# Mutating a minibinder against an anti-sigma factor antagonist

The target was an anti-sigma factor antagonist from Actinosynnema.

Target sequence: MGLKVSKHRVDHGEGSFLVAGISGVVDLFTSPKLWTELVVEEIDEGAFLVVLDLERVESLDHHGLGVLAGALARVRANGGALALAGVGETVLDALELARFDEIIPIADTVEEAIAMASGEEPAP

Starting binder: MEELKELIIEYIEKANKVYLKYIPPGQEELTEEQRRKIDEEIEKVKKEFVKKVYELAEREGLDERVLEILEKGKGSDFMKTAVKLFVLVVLLEQ

Backbone model:
Amino acid sequence: MGLKVSKHRVDHGEGSFLVAGISGVVDLFTSPKLWTELVVEEIDEGAFLVVLDLERVESLDHHGLGVLAGALARVRANGGALALAGVGETVLDALELARFDEIIPIADTVEEAIAMASGEEPAP
Amino acid sequence: MEELKELIIEYIEKANKVYLKYIPPGQEELTEEQRRKIDEEIEKVKKEFVKKVYELAEREGLDERVLEILEKGKGSDFMKTAVKLFVLVVLLEQ
């Protein structure tokens, strides 16, 4: 199954969050597309408040973690925040194995993730 | 540590460009030739990254765990090593 990325914006206070919905498998074959569509097309163009909706992600390996690492680093370097929403058991296991749960906020819903990113993300 | 983070992200970006170059959209397996070409180019990116990290360590010092992770990281899936380094650096900043 390939990768699909949907994108929309949600206003929260005076800020605007990019909500990127990801579906499918994130691995060696799909991570370059994810990097392009998330980091190059959005974060590098100024989207520094970001929620990734992972509800439809079937699995995520270390190549996907590399994209998350790059995205996180870039939003934080610009004073922004990144949070994850809707993480299923398989993906949560991968995140915890790599200790990503200790560095990126994870919420049950997009709405909760936006709230966390608005007030709970430590600045670098 | 900011310079180390920048080096790690540089590796991640260059590696993704190599994968994009050799892996057409929709492909789910690598041919032997694709694997060989990817491994060759990734090895070059990895060697440059590792050299820069050791140069940084010599210049400013780095946490010993950074060098330990690099020493243990082998093979064509160096992205796993890069991710481990990234997480370590973020945790050490906190």

The structures and binding effects described here, however plausible, are predictions rather than measurements.

(1) The first binder mutant was Glu29→Asp + Phe86→Trp. Glu29, in a loop, grazed target Phe29, while Phe86, in helix 4, lay against target Ala69, Leu72, Ala73 and Ile103. Predicted binding remained comparable, and the starting binder stayed the running best. Both replacements kept the same partners, suggesting that the nonpolar patch had room for a larger ring.

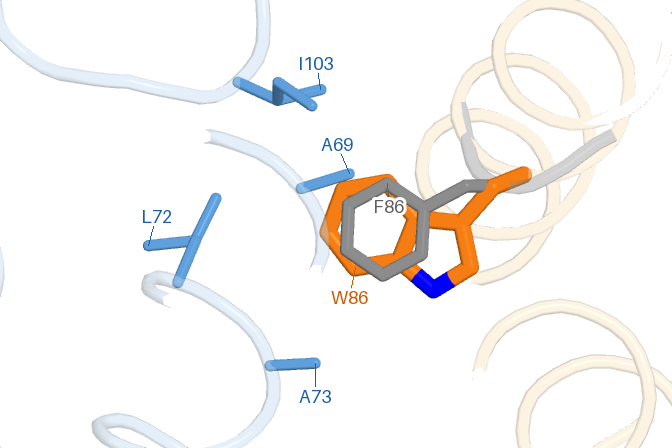
Phe86→Trp, with the old side chain gray, the new one orange, and target Ala69, Leu72, Ala73 and Ile103 blue. These views use one predicted model apiece and draw its polar contacts as dashes; a bond that most other predictions lack is treated as absent in the text.

(2) Met79→Phe + Val87→Ala altered helix 4, where Met79 touched target His62 and His63, and Val87 met target Arg99, Phe100 and Ile103. The modelled binder became neither tighter nor weaker, and neither mutation was kept. Phe79 added target Gly66 while Ala87 lost target Ile103, possibly offsetting changes.

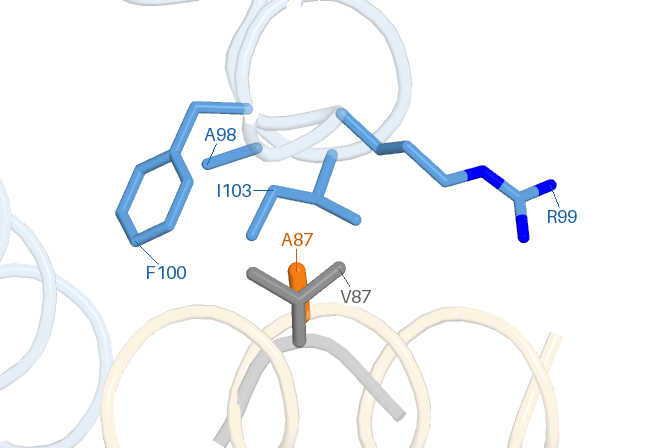
Val87→Ala beside target Arg99, Phe100 and Ile103.

(3) Leu20→Phe + Val83→Met replaced a helix 1 contact with target Pro32 and a helix 4 contact with target Leu65 and Phe100. Judged against the running best, the predicted hold was far looser, and the mutant was discarded. Phe20 additionally reached target Trp35, and Met83 target Gly66 and Ala69, but binder Met79 left target His63. Either bulkier side chain may have kept the helices from seating properly.

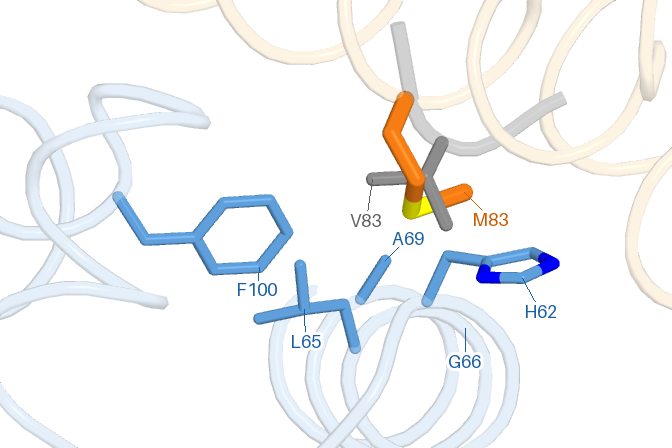
Val83→Met among target Leu65, Gly66, Ala69 and Phe100.

(4) Pro24→Lys + Lys80→Val changed a loop proline with no lasting target contact and a helix 4 lysine resting on target His62. The computed interaction was essentially undisturbed, and the running best stood. Lys24 found no partner and Val80 still met target His62, so that contact apparently needed no positive charge.

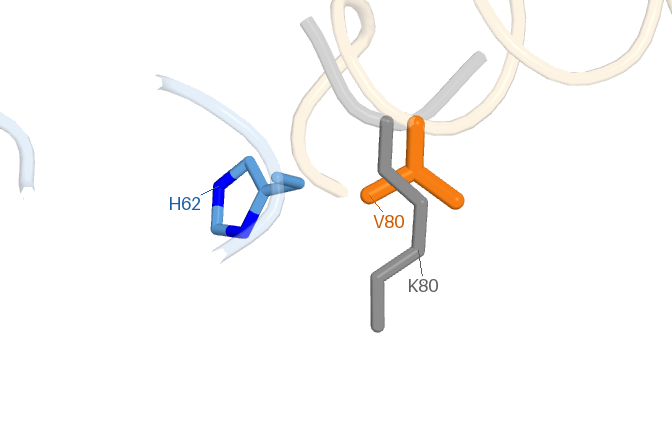
Lys80→Val next to target His62.

(5) Glu13→Trp + Leu20→Gln altered helix 1. Glu13 had leaned on target Trp35 and formed a salt bridge with target Arg74, while Leu20 touched target Pro32. The predicted result was an improvement in binding, and this mutant became the running best. The salt bridge vanished, but both positions kept their packing partners, binder Ile9 reached target Gly70, and binder Asn16 hydrogen-bonded to target Ser31. The helix may have settled more favorably, though neither mutation could be credited alone.

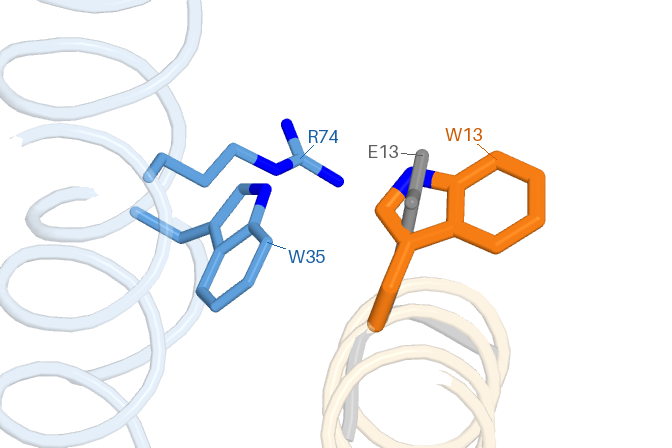
Glu13→Trp with target Trp35 and Arg74.

(6) In Glu28→Gly + Lys80→Val, the original loop glutamate had hydrogen-bonded to the backbone of target Met1, and the lysine had touched target His62. The mutant was predicted to bind worse and was dropped. Val80 kept its contact, whereas Gly28 only brushed target Phe29. Since Val80 had been tolerated in mutant 4, suspicion fell on glycine, which may have made the loop too flexible.

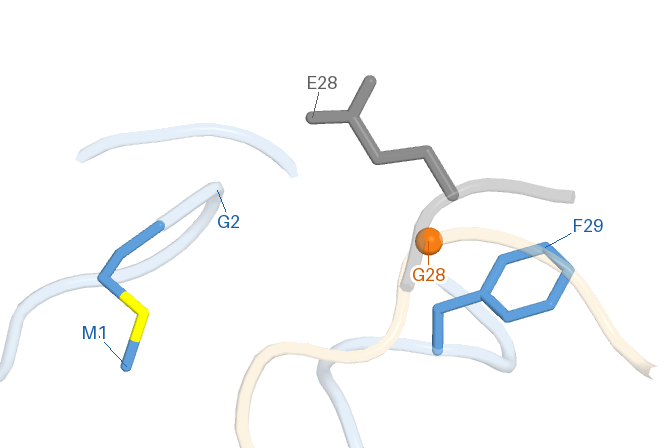
Glu28→Gly near target Met1, Gly2 and Phe29.

(7) Lys80→His + Gln94→Asp replaced the same lysine and the terminal glutamine, which skimmed target Glu102 and Ile103. Computed binding deteriorated, and the pair was rejected. His80 stayed against target His62, while Asp94 had no stable partner. An added negative charge near target Glu102 may have been unfavorable, although the two mutations were not separated.

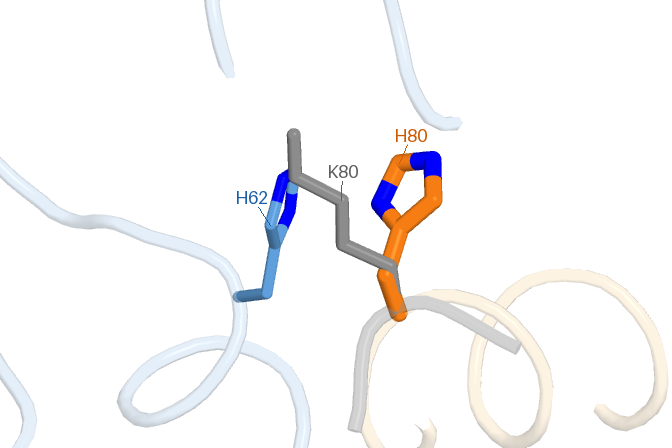
Lys80→His beside target His62.

(8) Asn16→Phe + Lys84→Arg exchanged the helix 1 asparagine bonded to target Ser31 and a helix 4 lysine without a regular partner. The binder became neither tighter nor weaker in the prediction, so the running best remained. Arg84 stayed unengaged, but Phe16 spread across target Ser31, Pro32, Trp35, Gly66 and Val67. The broader packing perhaps only repaid the hydrogen bonds lost at binder positions 16 and 28.

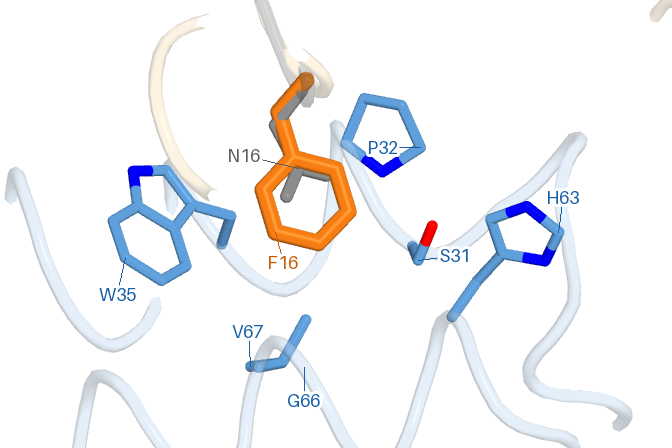
Asn16→Phe among target Ser31, Pro32, Trp35, Gly66 and Val67.

(9) Ile9→Phe + Gln94→Met changed a helix 1 residue lying on target Gly70 and Ala73, along with the lightly engaged terminus. The modelled hold was neither firmer nor looser, and both mutations were left behind. Phe9 met target Trp35, Val39, Gly70 and Arg74 but not Ala73, apparently trading one surface for another. Met94 remained peripheral.

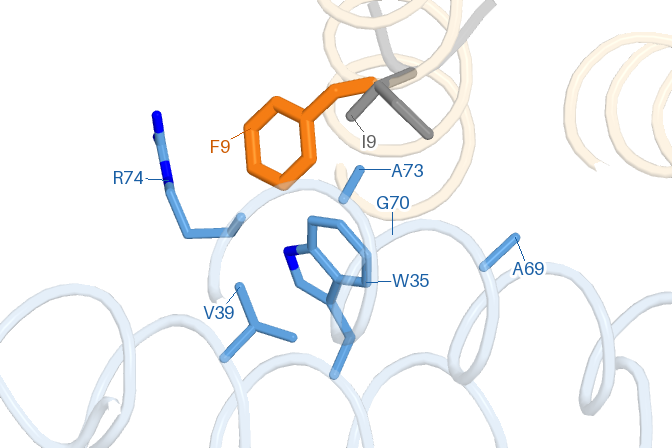
Ile9→Phe with target Trp35, Val39, Gly70, Ala73 and Arg74.

(10) Leu30→Phe + Asp77→Ser involved two loop residues: Leu30 touched target Phe29, and Asp77 packed against and hydrogen-bonded to target His62. The predicted interaction was undermined, and the mutant was set aside. Phe30 contacted target Leu28 and Phe29, but Ser77 disengaged. Serine may have been too short to hold the histidine, or the new ring may have fitted awkwardly.

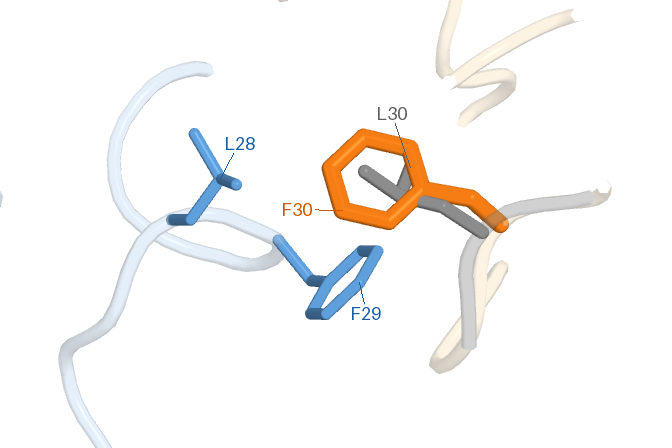
Leu30→Phe beside target Leu28 and Phe29.

(11) Asn16→Asp + Phe86→Tyr altered the partner of target Ser31 and the ring on the nonpolar patch around target Leu72. The computed result was little change in binding, and neither was adopted. Asp16 preserved the hydrogen bond and touched target Pro32, while Tyr86 retained the patch except for target Leu72. These similarly shaped replacements seemed to do much the same work.

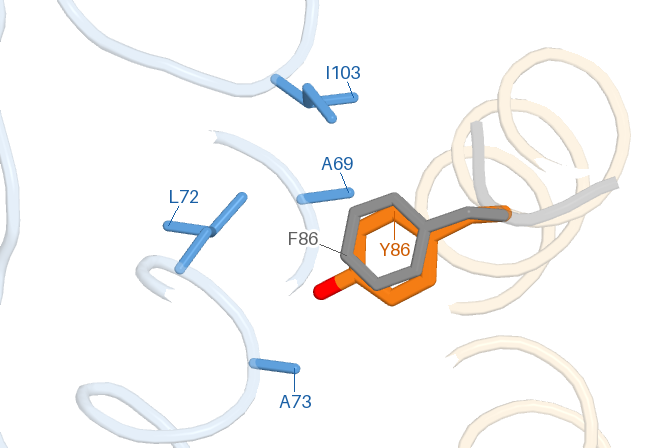
Phe86→Tyr against target Ala69, Leu72, Ala73 and Ile103.

(12) Glu28→Phe + Gln94→Phe replaced the glutamate bonded to target Met1 and the glutamine bordering target Glu102 and Ile103. The mutant was expected to bind worse and was not kept. Phe28 rested on target Met1 without the hydrogen bond, and Phe94 found no lasting contact. Leaving nonpolar rings poorly buried may have been costly.

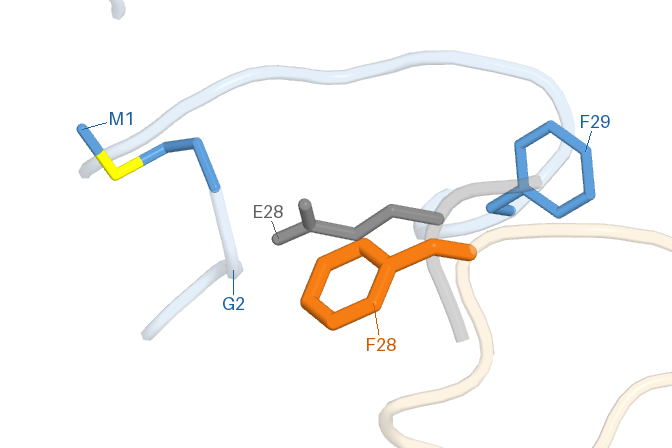
Glu28→Phe near target Met1, Gly2 and Phe29.

(13) Asn16→Ile + Leu91→Asp changed the partner of target Ser31 and a helix 4 leucine touching target Ile103. Predicted binding remained comparable, leaving the running best in place. Ile16 packed against target Pro32 and Trp35. Asp91 formed a salt bridge with target Arg99 but approached target Glu102, so attraction and repulsion plausibly cancelled.

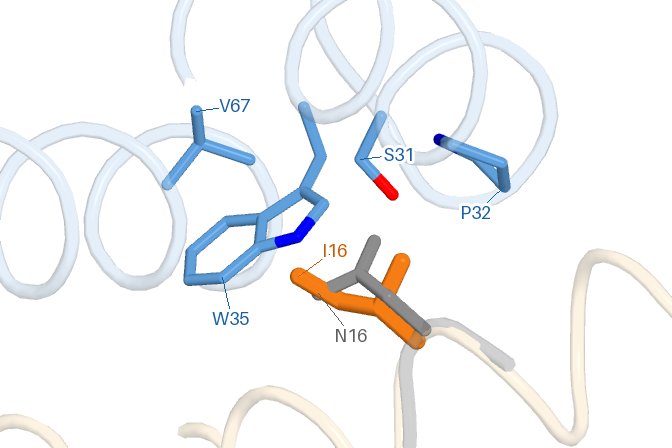
Asn16→Ile with target Ser31, Pro32, Trp35 and Val67.

(14) In Ile9→Thr + Gln27→Met, the isoleucine had covered target Gly70 and Ala73, and the loop glutamine had grazed target Phe29. The modelled binder became neither tighter nor weaker and was passed over. Thr9 kept only target Ala73, while Met27 settled onto target Phe29 and binder Trp13 reached target Val39, Asp44 and Arg74. These gains may have balanced losses along helix 1.

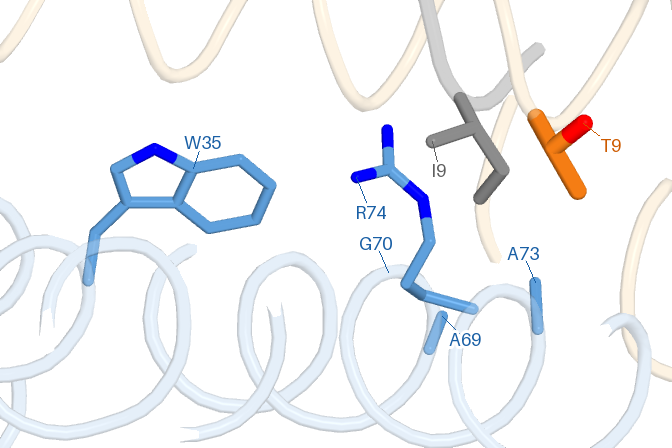
Ile9→Thr near target Ala69, Gly70 and Ala73.

(15) Trp13→Glu + Asn16→Phe changed neighbors on helix 1, one lying on target Trp35 and the other hydrogen-bonded to target Ser31. The predicted hold was firmer, and this mutant became the running best. Glu13 restored the salt bridge to target Arg74, Phe16 covered target Ser31, Pro32, Trp35, Gly66 and Val67, and binder Gln20 hydrogen-bonded to target Thr36. Phe16 had brought no gain alongside Trp13 and Arg84 in mutant 8, suggesting that it worked better beside glutamate than beside a second large ring.

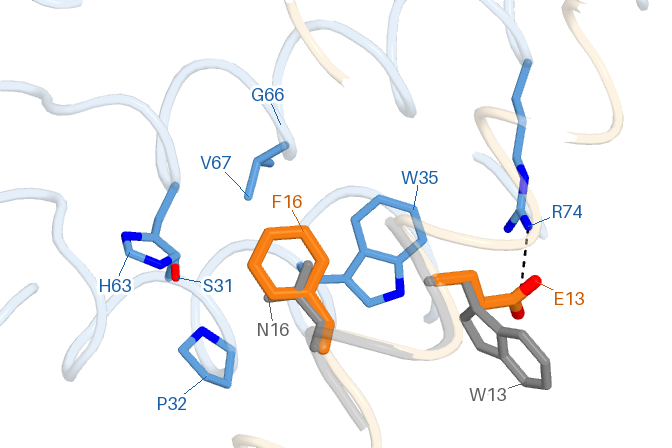
Trp13→Glu + Asn16→Phe with target Ser31, Pro32, Trp35, Gly66, Val67 and Arg74.

(16) Ile12→Gln + Leu30→Ile replaced a helix 1 contact with target Trp35 and Gly66 and a loop contact with target Leu28 and Phe29. The computed interaction was undermined, and the pair was discarded. Gln12 merely skimmed target Gly66, Ala69 and Gly70, Ile30 lost target Leu28, and binder Phe16 left target Pro32. Poorer nonpolar packing at either site was the likely cause.

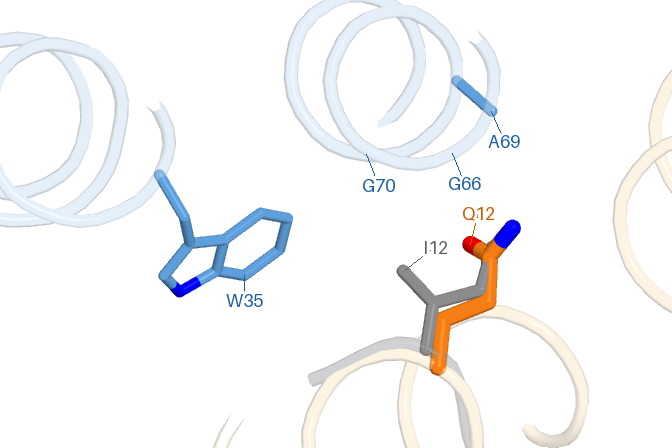
Ile12→Gln among target Trp35, Gly66, Ala69 and Gly70.

(17) In Glu28→Met + Leu91→Lys, the glutamate had rested on target Met1 and the leucine on target Arg99 and Ile103. The predicted result was no appreciable change in binding, and the running best stood. Met28 made only glancing contacts. Lys91 touched target Ile103 and formed a salt bridge with target Glu102, but nearby target Arg99 probably offset that attraction, mirroring mutant 13.

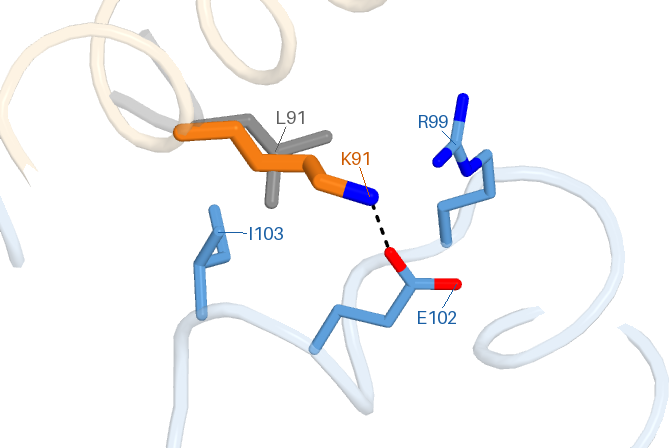
Leu91→Lys beside target Arg99, Glu102 and Ile103.

The best design overall was mutant 15, which differed from the start by Asn16→Phe + Leu20→Gln. It was predicted to bind better than the starting binder, with a confidently modelled interface.

Final binder: MEELKELIIEYIEKAFKVYQKYIPPGQEELTEEQRRKIDEEIEKVKKEFVKKVYELAEREGLDERVLEILEKGKGSDFMKTAVKLFVLVVLLEQ

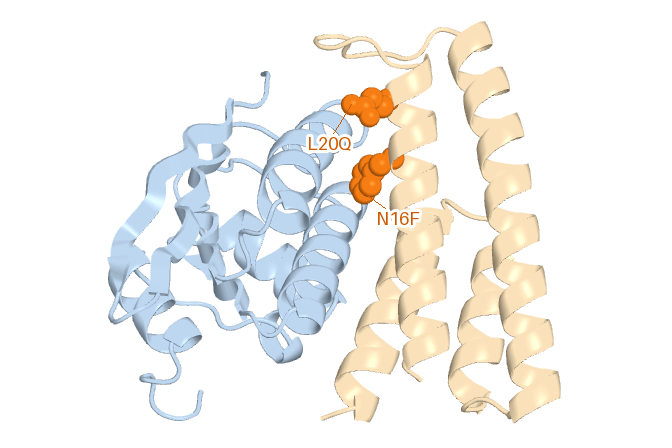
The final complex, with the target pale blue, the binder pale orange, and binder Phe16 and Gln20 as orange spheres.

The predictions favored a largely nonpolar interface carried by binder helices 1 and 4. On helix 1, Ile9, Ile12 and an aromatic Phe16 covered the surface around target Trp35, Gly66 and Gly70, while acidic Glu13 and polar Gln20 paired with target Arg74 and Thr36. Binder Tyr19, Ile23 and Leu30 gathered around target Leu28 and Phe29. On helix 4, nonpolar Met79, Val83, Val87 and Val90 and an aromatic residue at 86 followed the target from His62 to Ile103, with loop residue Asp77 adding a hydrogen bond.

Because mutations came in pairs, the cautions were tentative. The predictions argued most strongly against enlarging binder positions 20 and 83 together. They also disfavored mutants that made position 12 polar, shortened Asp77, replaced Leu30, put glycine or phenylalanine at 28, or combined His80 with Asp94. Neither charge at 91 brought a predicted gain between target Arg99 and Glu102, where leucine sufficed.